# Designing a nanobody against plastocyanin

The target is plastocyanin from Betaproteobacteria: MQRRPFFGLLALPVSAAALLAPRVGAQSRAPHEVTISGMQFMPAELQVQSGETVRWTNQEKRTSHSLLFADQPESERLLPGEHWERRFDQAGDYPYVCGPHPDMKGRILVR

The starting nanobody, numbered sequentially and not by an antibody scheme: QVQLQESGGGLVQAGGSLRLSCAASGSGFTILVMGWYRQAPGKEREQVAGITLGGKTTYADSVKGRFTISRDNDTVYLQMNSLKPEDTAVYYCAALVPFASSPSGLYLYWGQGTQVTVSS

Modelled complex:
Amino acid sequence: MQRRPFFGLLALPVSAAALLAPRVGAQSRAPHEVTISGMQFMPAELQVQSGETVRWTNQEKRTSHSLLFADQPESERLLPGEHWERRFDQAGDYPYVCGPHPDMKGRILVR
Amino acid sequence: QVQLQESGGGLVQAGGSLRLSCAASGSGFTILVMGWYRQAPGKEREQVAGITLGGKTTYADSVKGRFTISRDNDTVYLQMNSLKPEDTAVYYCAALVPFASSPSGLYLYWGQGTQVTVSS
């Protein structure tokens, strides 16, 4: 910023924060992580708030997995090293299984 | 308990079409999601397409634009167009239901499978 000149910066930024306030919640929106390894979702039960995102990462060496919830179609196949994300906008209880391995079970509790 | 019966498999030349059907029977179940999986020799079973009660669909990238899933109550269909030799597999119908004894409250039932063979 060469022209700091400006200065421009001065006044503006000062409390322009009021105009920026709307984004505070967004700053805390890093995905919650679920690891898939050992034929398990870890953690198997995870609590998040409405508007937050969960990211599943497949850390198996050979086996692919997927996420099958009651309210949407099964996710795409996650090969080793791949990930999948879902944002949860409505409070509720979201149980899920792995489609190819339905004894692998998980649950997202959304407040 | 839910029972699933697939039909419509067979042998077809590359570029051809097949339509698979699967009827679910059994008492007392709401089927939340129905779908199709496939398994070729030496490969893992993979999702092909799925459809919810509300009609929301998904497809594997390898079949998008060629396959169409549809659902009428507890019967699911898979229209398979522009078939390729790579589509050769056993195709399984699947149904996701509520299941009180499961920790997740869900259970996925499978059909016995129908063979689809696409010759070049």
């Amino acid at each position: 910023m060469q022209r700091r000149p400006f200065f421009g910066l001065l006044a503006l930024p000062v409390s322009a924060a009021a105009l920026l306030a709307p984004r505070v919640g967004a700053q805390s929106r890093a995905p919650h992580e679920v690891t898939i390894s050992g034929m398990q979702f870890m953690p198997a039960e995870l609590q998040v708030q409405s508007g937050e995102t969960v990211r599943w990462t497949n850390q198996e060496k050979r086996t692919s997995h997927s996420l099958l919830f009651a309210d949407q179609p099964e996710s795409e196949r996650l090969l080793p090293g791949e990930h999948w994300e879902r944002r949860f906008d409505q409070a509720g209880d979201y149980p899920y299984v792995c489609g190819p391995h339905p004894d692998m079970k998980g649950r997202i509790l959304v407040r | 308990q839910v029972q699933l019966q697939e039909s419509g498999g067979g042998l077809v030349q590359a570029g051809g079409s097949l339509r698979l059907s699967c009827a679910a029977s059994g008492s007392g179940f709401t089927i939340l999601v129905m779908g199709w999986y496939r398994q070729a020799p030496g490969k893992e079973r993979e999702q092909v397409a799925g459809i919810t009660l509300g009609g929301k669909t998904t497809y594997a990238d390898s079949v998008k634009g060629r396959f169409t899933i549809s659902r009428d109550n507890d019967t699911v269909y898979l229209q398979m167009n522009s078939l390729k030799p790579e589509d050769t597999a056993v195709y399984y119908c699947a149904a996701l239901v509520p299941f009180a004894s499961s920790p997740s409250g869900l259970y996925l039932y499978w059909g016995q499978g129908t063979q689809v063979t696409v010759s070049s």

Every structure here is computed rather than measured, as is every verdict on whether a mutation strengthens, weakens or maintains binding.

## 1. What happens when the nanobody takes T52Q, T57V, L96Y and L108A together?

Predicted affinity is much lower, and the starting design remains the incumbent. In that design, CDR2's T52 rests against target Q72 and P73, while T57 only grazes P73. In CDR3, L96 and L108 both meet target L68, and L108 also covers G99 and P102. The mutant cannot be placed reliably on the target. Enlarging one leucine and trimming the other may spoil this nonpolar fit, but no single mutation can be blamed.

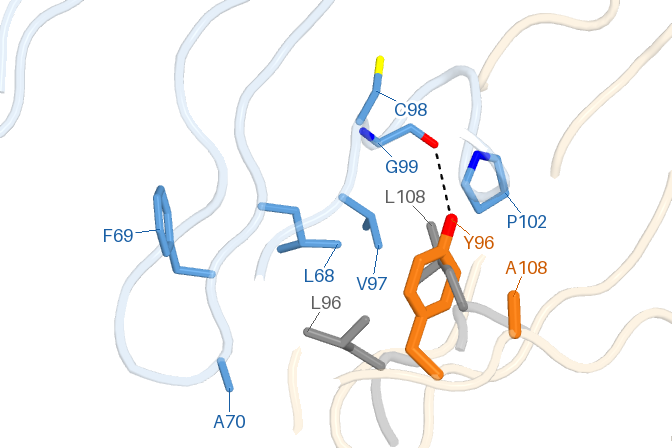
L96Y and L108A near target L68, A70, G99 and P102, with old side chains in gray, new ones in orange and target residues in blue. Here and below, any dashes link polar atoms that lie close in one sampled model; the text counts only contacts that most of the models share.

## 2. What does L96D do in CDR3?

L96D is predicted to be very harmful and is dropped. The nanobody's leucine lies against target L68, whereas the aspartate version has no dependable binding geometry. A likely reason is that a carboxylate must shed water to sit beside a leucine and gets little in return.

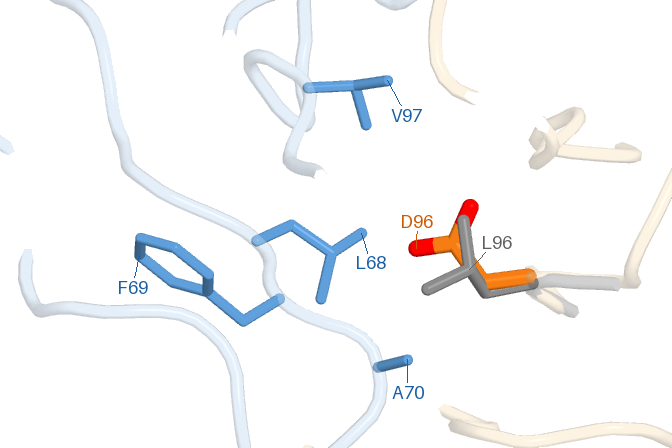
L96D laid onto the earlier design's pose, beside target L68, F69, A70 and V97.

## 3. How does the nanobody respond to L106W?

With L106W, predicted affinity is lower, so the incumbent stays. CDR3's L106 touches P95 on a target strand. Tryptophan is also hydrophobic, but its broad, rigid rings may be hard to accommodate there. The modelled complex is too uncertain to show where they go.

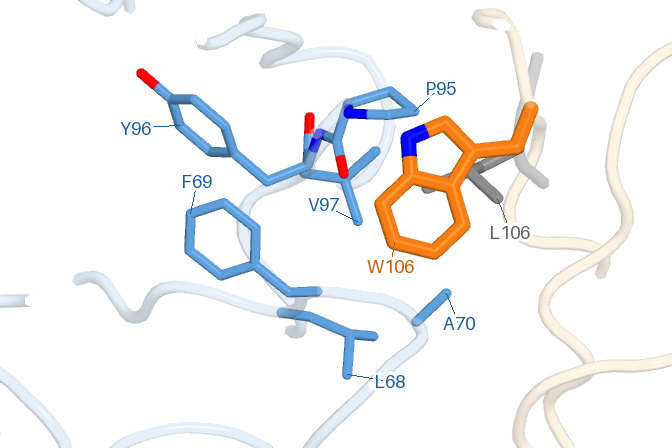
L106W with target L68, A70, P95, Y96 and V97.

## 4. What about L106I at the same position?

L106I is predicted to be helpful, and this design becomes the incumbent. Where leucine reaches only target P95, isoleucine lies along P95, Y96 and V97. Elsewhere, nanobody L96 picks up target A70, and W110 picks up P102. The two side chains are the same size, so shape is the probable cause: branching nearer the backbone seems to suit this strand.

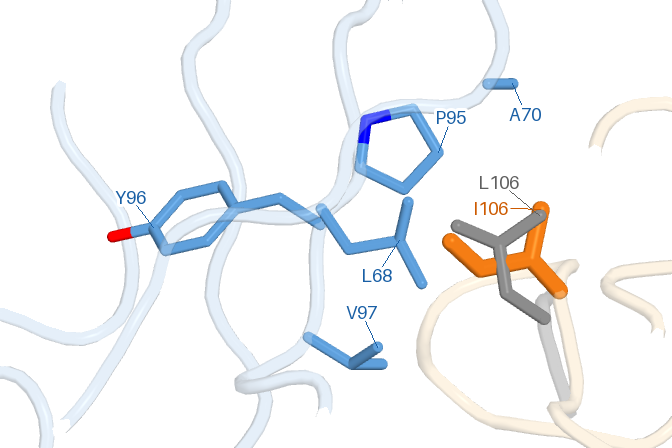
L106I alongside target P95, Y96 and V97.

## 5. What comes of L108Y in CDR3?

Predicted affinity is essentially unchanged by L108Y, which is not kept. Tyrosine preserves the leucine's contacts with target L68, G99 and P102 and adds V97. However, nanobody I106 loses its own contact with V97, so the larger side chain may simply take over surface that its neighbor already covers.

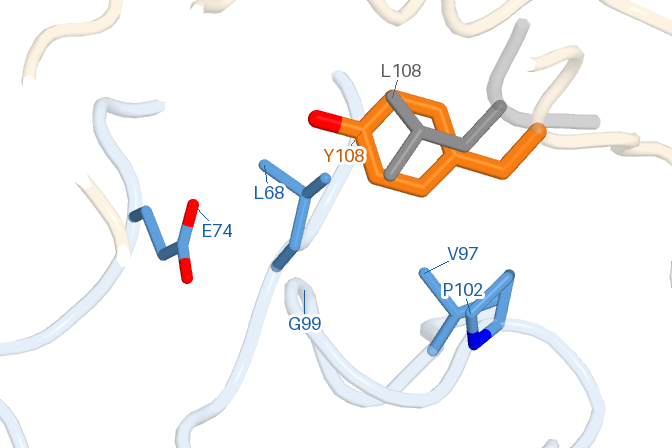
L108Y among target L68, V97, G99 and P102.

## 6. How does G50L play out in CDR2?

G50L is predicted to be harmful, and the incumbent stands. The glycine has no lasting contact with the target, while leucine reaches target L68 and E74. In exchange, nanobody V33 leaves L68, T52 leaves Q72, and framework E46 loses its salt bridge to target R77. The added bulk apparently disturbs more than it contributes.

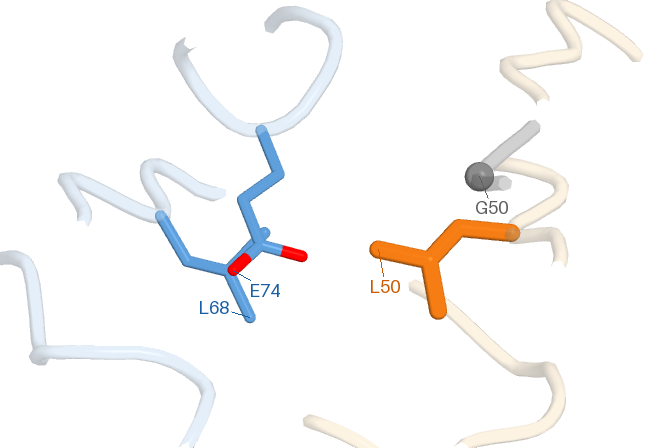
G50L next to target L68 and E74.

## 7. What is the combined effect of T57V, S104E, I106Y and L108D?

Predicted affinity is far lower, and the whole set is discarded. In the incumbent, nanobody T57 skims target P73, S104 touches K105, I106 follows P95 through V97, and L108 covers L68, G99 and P102. No trustworthy complex emerges for the mutant. A ring at 106 and a charge against the nonpolar patch under 108 are both plausible causes, but this design cannot separate them from the other mutations.

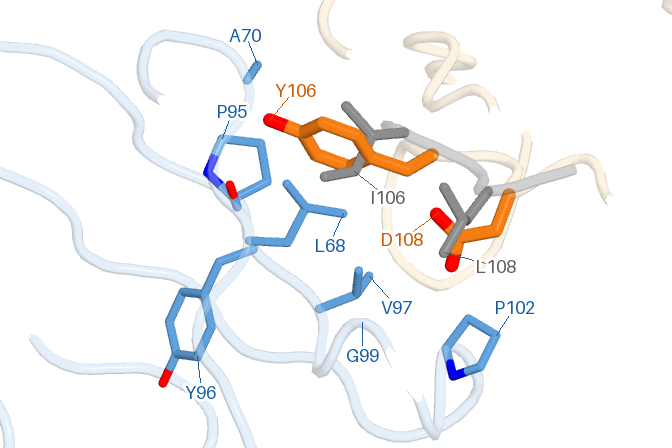
I106Y and L108D laid onto the earlier design's pose, near target L68, P95, V97, G99 and P102.

## 8. How do V33L, K56R, S102Y and S104Y fare as a group?

The group is predicted to be harmless but no real improvement, so it is left behind. In CDR1, L33 keeps the valine's contact with target L68 but loses A70. In CDR2, R56 retains the lysine's contact with P73, adds Q72 and hydrogen-bonds to the backbone of D71. In CDR3, Y102 gives up the serine's hydrogen bond to target K105, and position 104 moves from K105 to D93 and R107. Gains and losses may cancel, though their separate sizes are unknown.

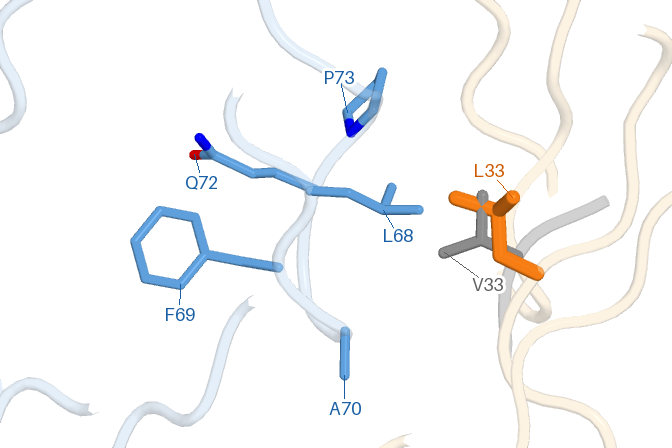
V33L near target L68, A70, Q72 and P73.

## 9. What does L108F do in CDR3?

Predicted affinity is lower with L108F, so leucine stays. Phenylalanine still meets target L68 and P102 but misses G99, which both leucine and tyrosine reach. Since tyrosine is tolerated, ring size alone is not the explanation. Coverage of G99 may matter, as a glycine leaves the target's backbone open to close approach.

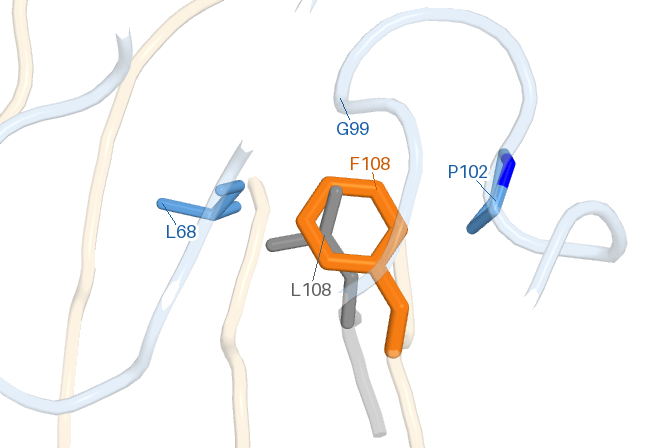
L108F with target L68, G99 and P102.

## 10. What follows from S102T in CDR3?

S102T leaves predicted affinity about where it was and is not adopted. The serine hydrogen-bonds to target K105, while threonine makes no persistent contact despite also carrying a hydroxyl. The backbone of nanobody I106 bonds to K105 instead, which may make up the difference.

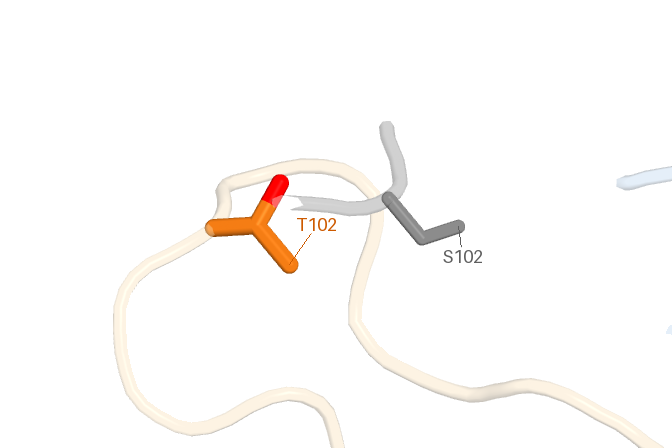
S102T, with the old binder laid onto the new pose and no target residue close enough to be drawn.

## 11. How does T58W affect the CDR2 side of the interface?

Predicted affinity is much higher, making the T58W design the incumbent. Threonine touches target P73 and E74, and tryptophan keeps both while extending to L68. Framework Q47 gains a hydrogen bond to the backbone of target S75, although nanobody T52 eases away from Q72 and P73. The broad indole probably buries more of this loop than threonine can, and proline rings are good partners for aromatic faces.

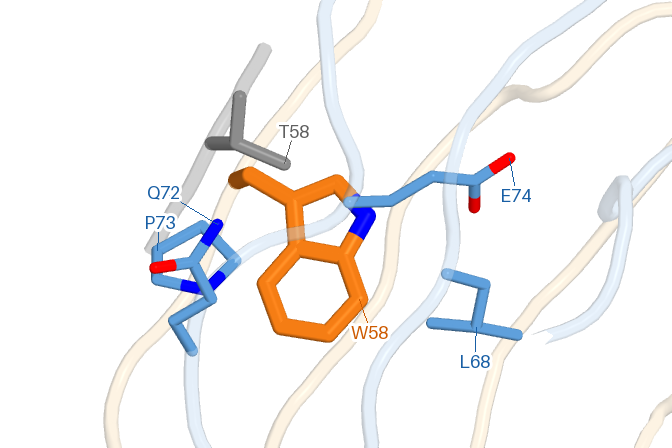
T58W beside target L68, Q72, P73 and E74.

## 12. What happens with T52F nearby in CDR2?

T52F is predicted to be harmful and is set aside. By now the threonine only brushes target A70 and Q72, whereas phenylalanine presses against the loop from A70 through P73. In the framework, Y37 loses its packing against target E74 and G99, and E44 its hydrogen bond to the backbone of S64. The ring may tilt the nanobody unfavorably, but these contacts alone do not settle the cause.

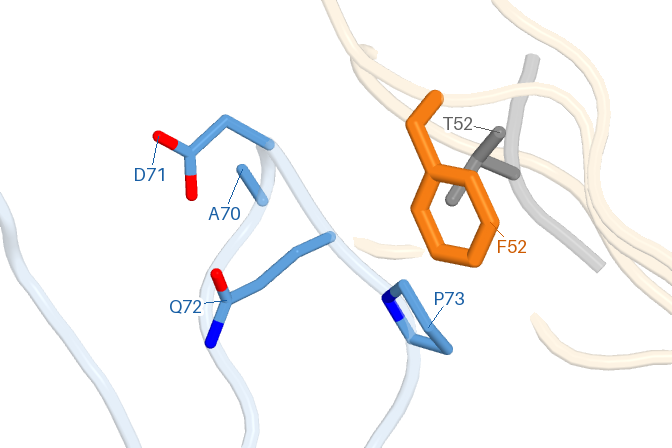
T52F along target A70, D71, Q72 and P73.

## 13. What does V33T bring to CDR1?

Predicted affinity is higher, and V33T joins the incumbent. Threonine is shaped much like valine and still rests against target A70, but its hydroxyl can also hydrogen-bond to that residue's backbone. The nanobody shifts on the target: Q47 bonds to the backbone of target E74, K56 bonds to that of D71, and W58 gains contact with D71.

Nanobody Y37 and E44 give up the same contacts as with T52F, so those losses need not be decisive. Here, the new bonds to the target loop's backbone seem to outweigh them.

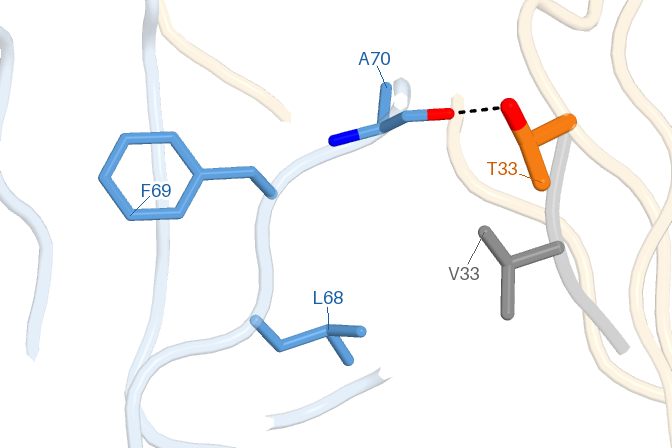
V33T near target L68, F69 and A70.

## 14. What is the effect of L32A next door?

L32A is predicted to be neutral, and the incumbent keeps its leucine. That side chain leans on target A70, which alanine scarcely reaches. The contact thus appears to add little, perhaps because nanobody T33 and L96 also engage A70.

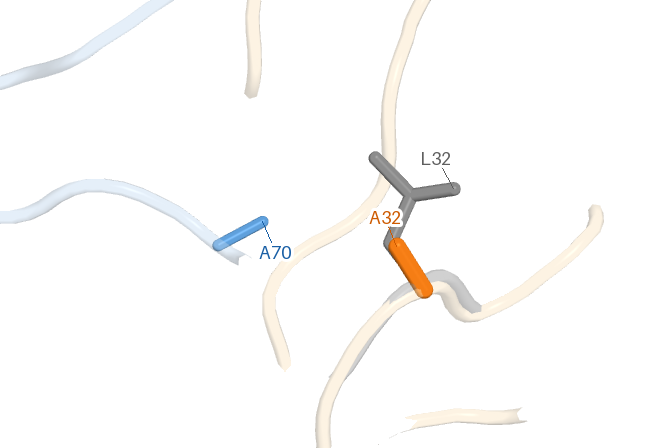
L32A opposite target A70.

## 15. What do P98T, S102D, S104K and G105N do to CDR3 together?

The set is predicted to be helpful, and all four mutations are carried forward. Nanobody positions 98 and 102 have no sustained target contact before or after. S104, which in the incumbent hydrogen-bonds to target D93 and R107, becomes a lysine lying against R107, with two positive charges close together. G105 only grazes target P95, while N105 sits against target K105. Framework Q47 also gains contact with target P73.

Trading hydrogen bonds for like charges would normally be costly, so the contacts do not readily explain the gain. The loop's shape may change, but no individual mutation can take the credit.

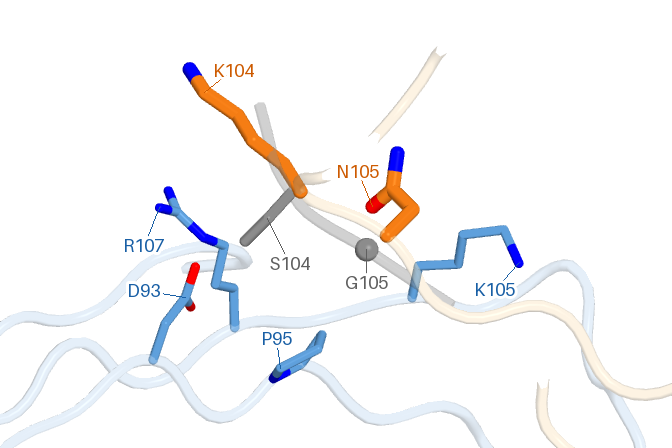
S104K and G105N near target D93, P95, K105 and R107.

## 16. How does the nanobody take L96R in CDR3?

With L96R, predicted affinity is far lower, and the incumbent is retained. The leucine nestles against target L68 and A70, while the arginine design finds no convincing placement. Both a negative and a positive charge have now fared badly here, which suggests that this spot needs a nonpolar side chain.

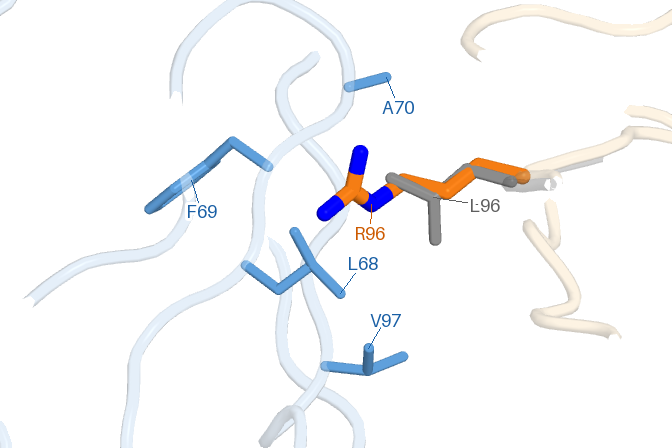
L96R laid onto the earlier design's pose, beside target L68, F69, A70 and V97.

## Which design comes out on top?

Design 15 is the best overall, with much higher predicted affinity than the start and a confidently modelled interface. It carries V33T, T58W, P98T, S102D, S104K, G105N and L106I.

Its sequence is: QVQLQESGGGLVQAGGSLRLSCAASGSGFTILTMGWYRQAPGKEREQVAGITLGGKTWYADSVKGRFTISRDNDTVYLQMNSLKPEDTAVYYCAALVTFASDPKNIYLYWGQGTQVTVSS

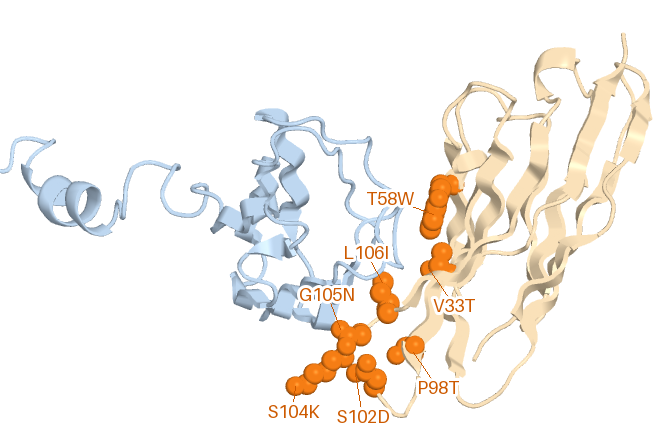
The whole final complex, with the target in pale blue, the binder in pale orange and side chains that differ from the start as orange spheres.

## What does this target want from a binder?

The predictions favor aliphatic side chains on the target's nonpolar patch. Leucine at nanobody position 96 covers target L68 and A70, and leucine at 108 covers L68, G99 and P102, where tyrosine does about as well. At 106, isoleucine suits the strand around target P95 and Y96 better than leucine or tryptophan.

Along the target loop from A70 to E74, they favor a large aromatic and well-placed polar groups. Tryptophan at 58, lying over target D71, Q72 and P73, gives the largest predicted gain. Threonine at 33 bonds to the loop's backbone, as do nanobody Q47 and K56, while Y37 hydrogen-bonds to target E74. Nanobody positions 32 and 102 look more forgiving, and the residues at 104 and 105 are supported only as part of a group.

The predictions argue against either charge at 96, leucine at 50, phenylalanine at 52 or 108, and tryptophan at 106. Added bulk is favored only where it fits, since a side chain can touch more of this target and still lower predicted affinity.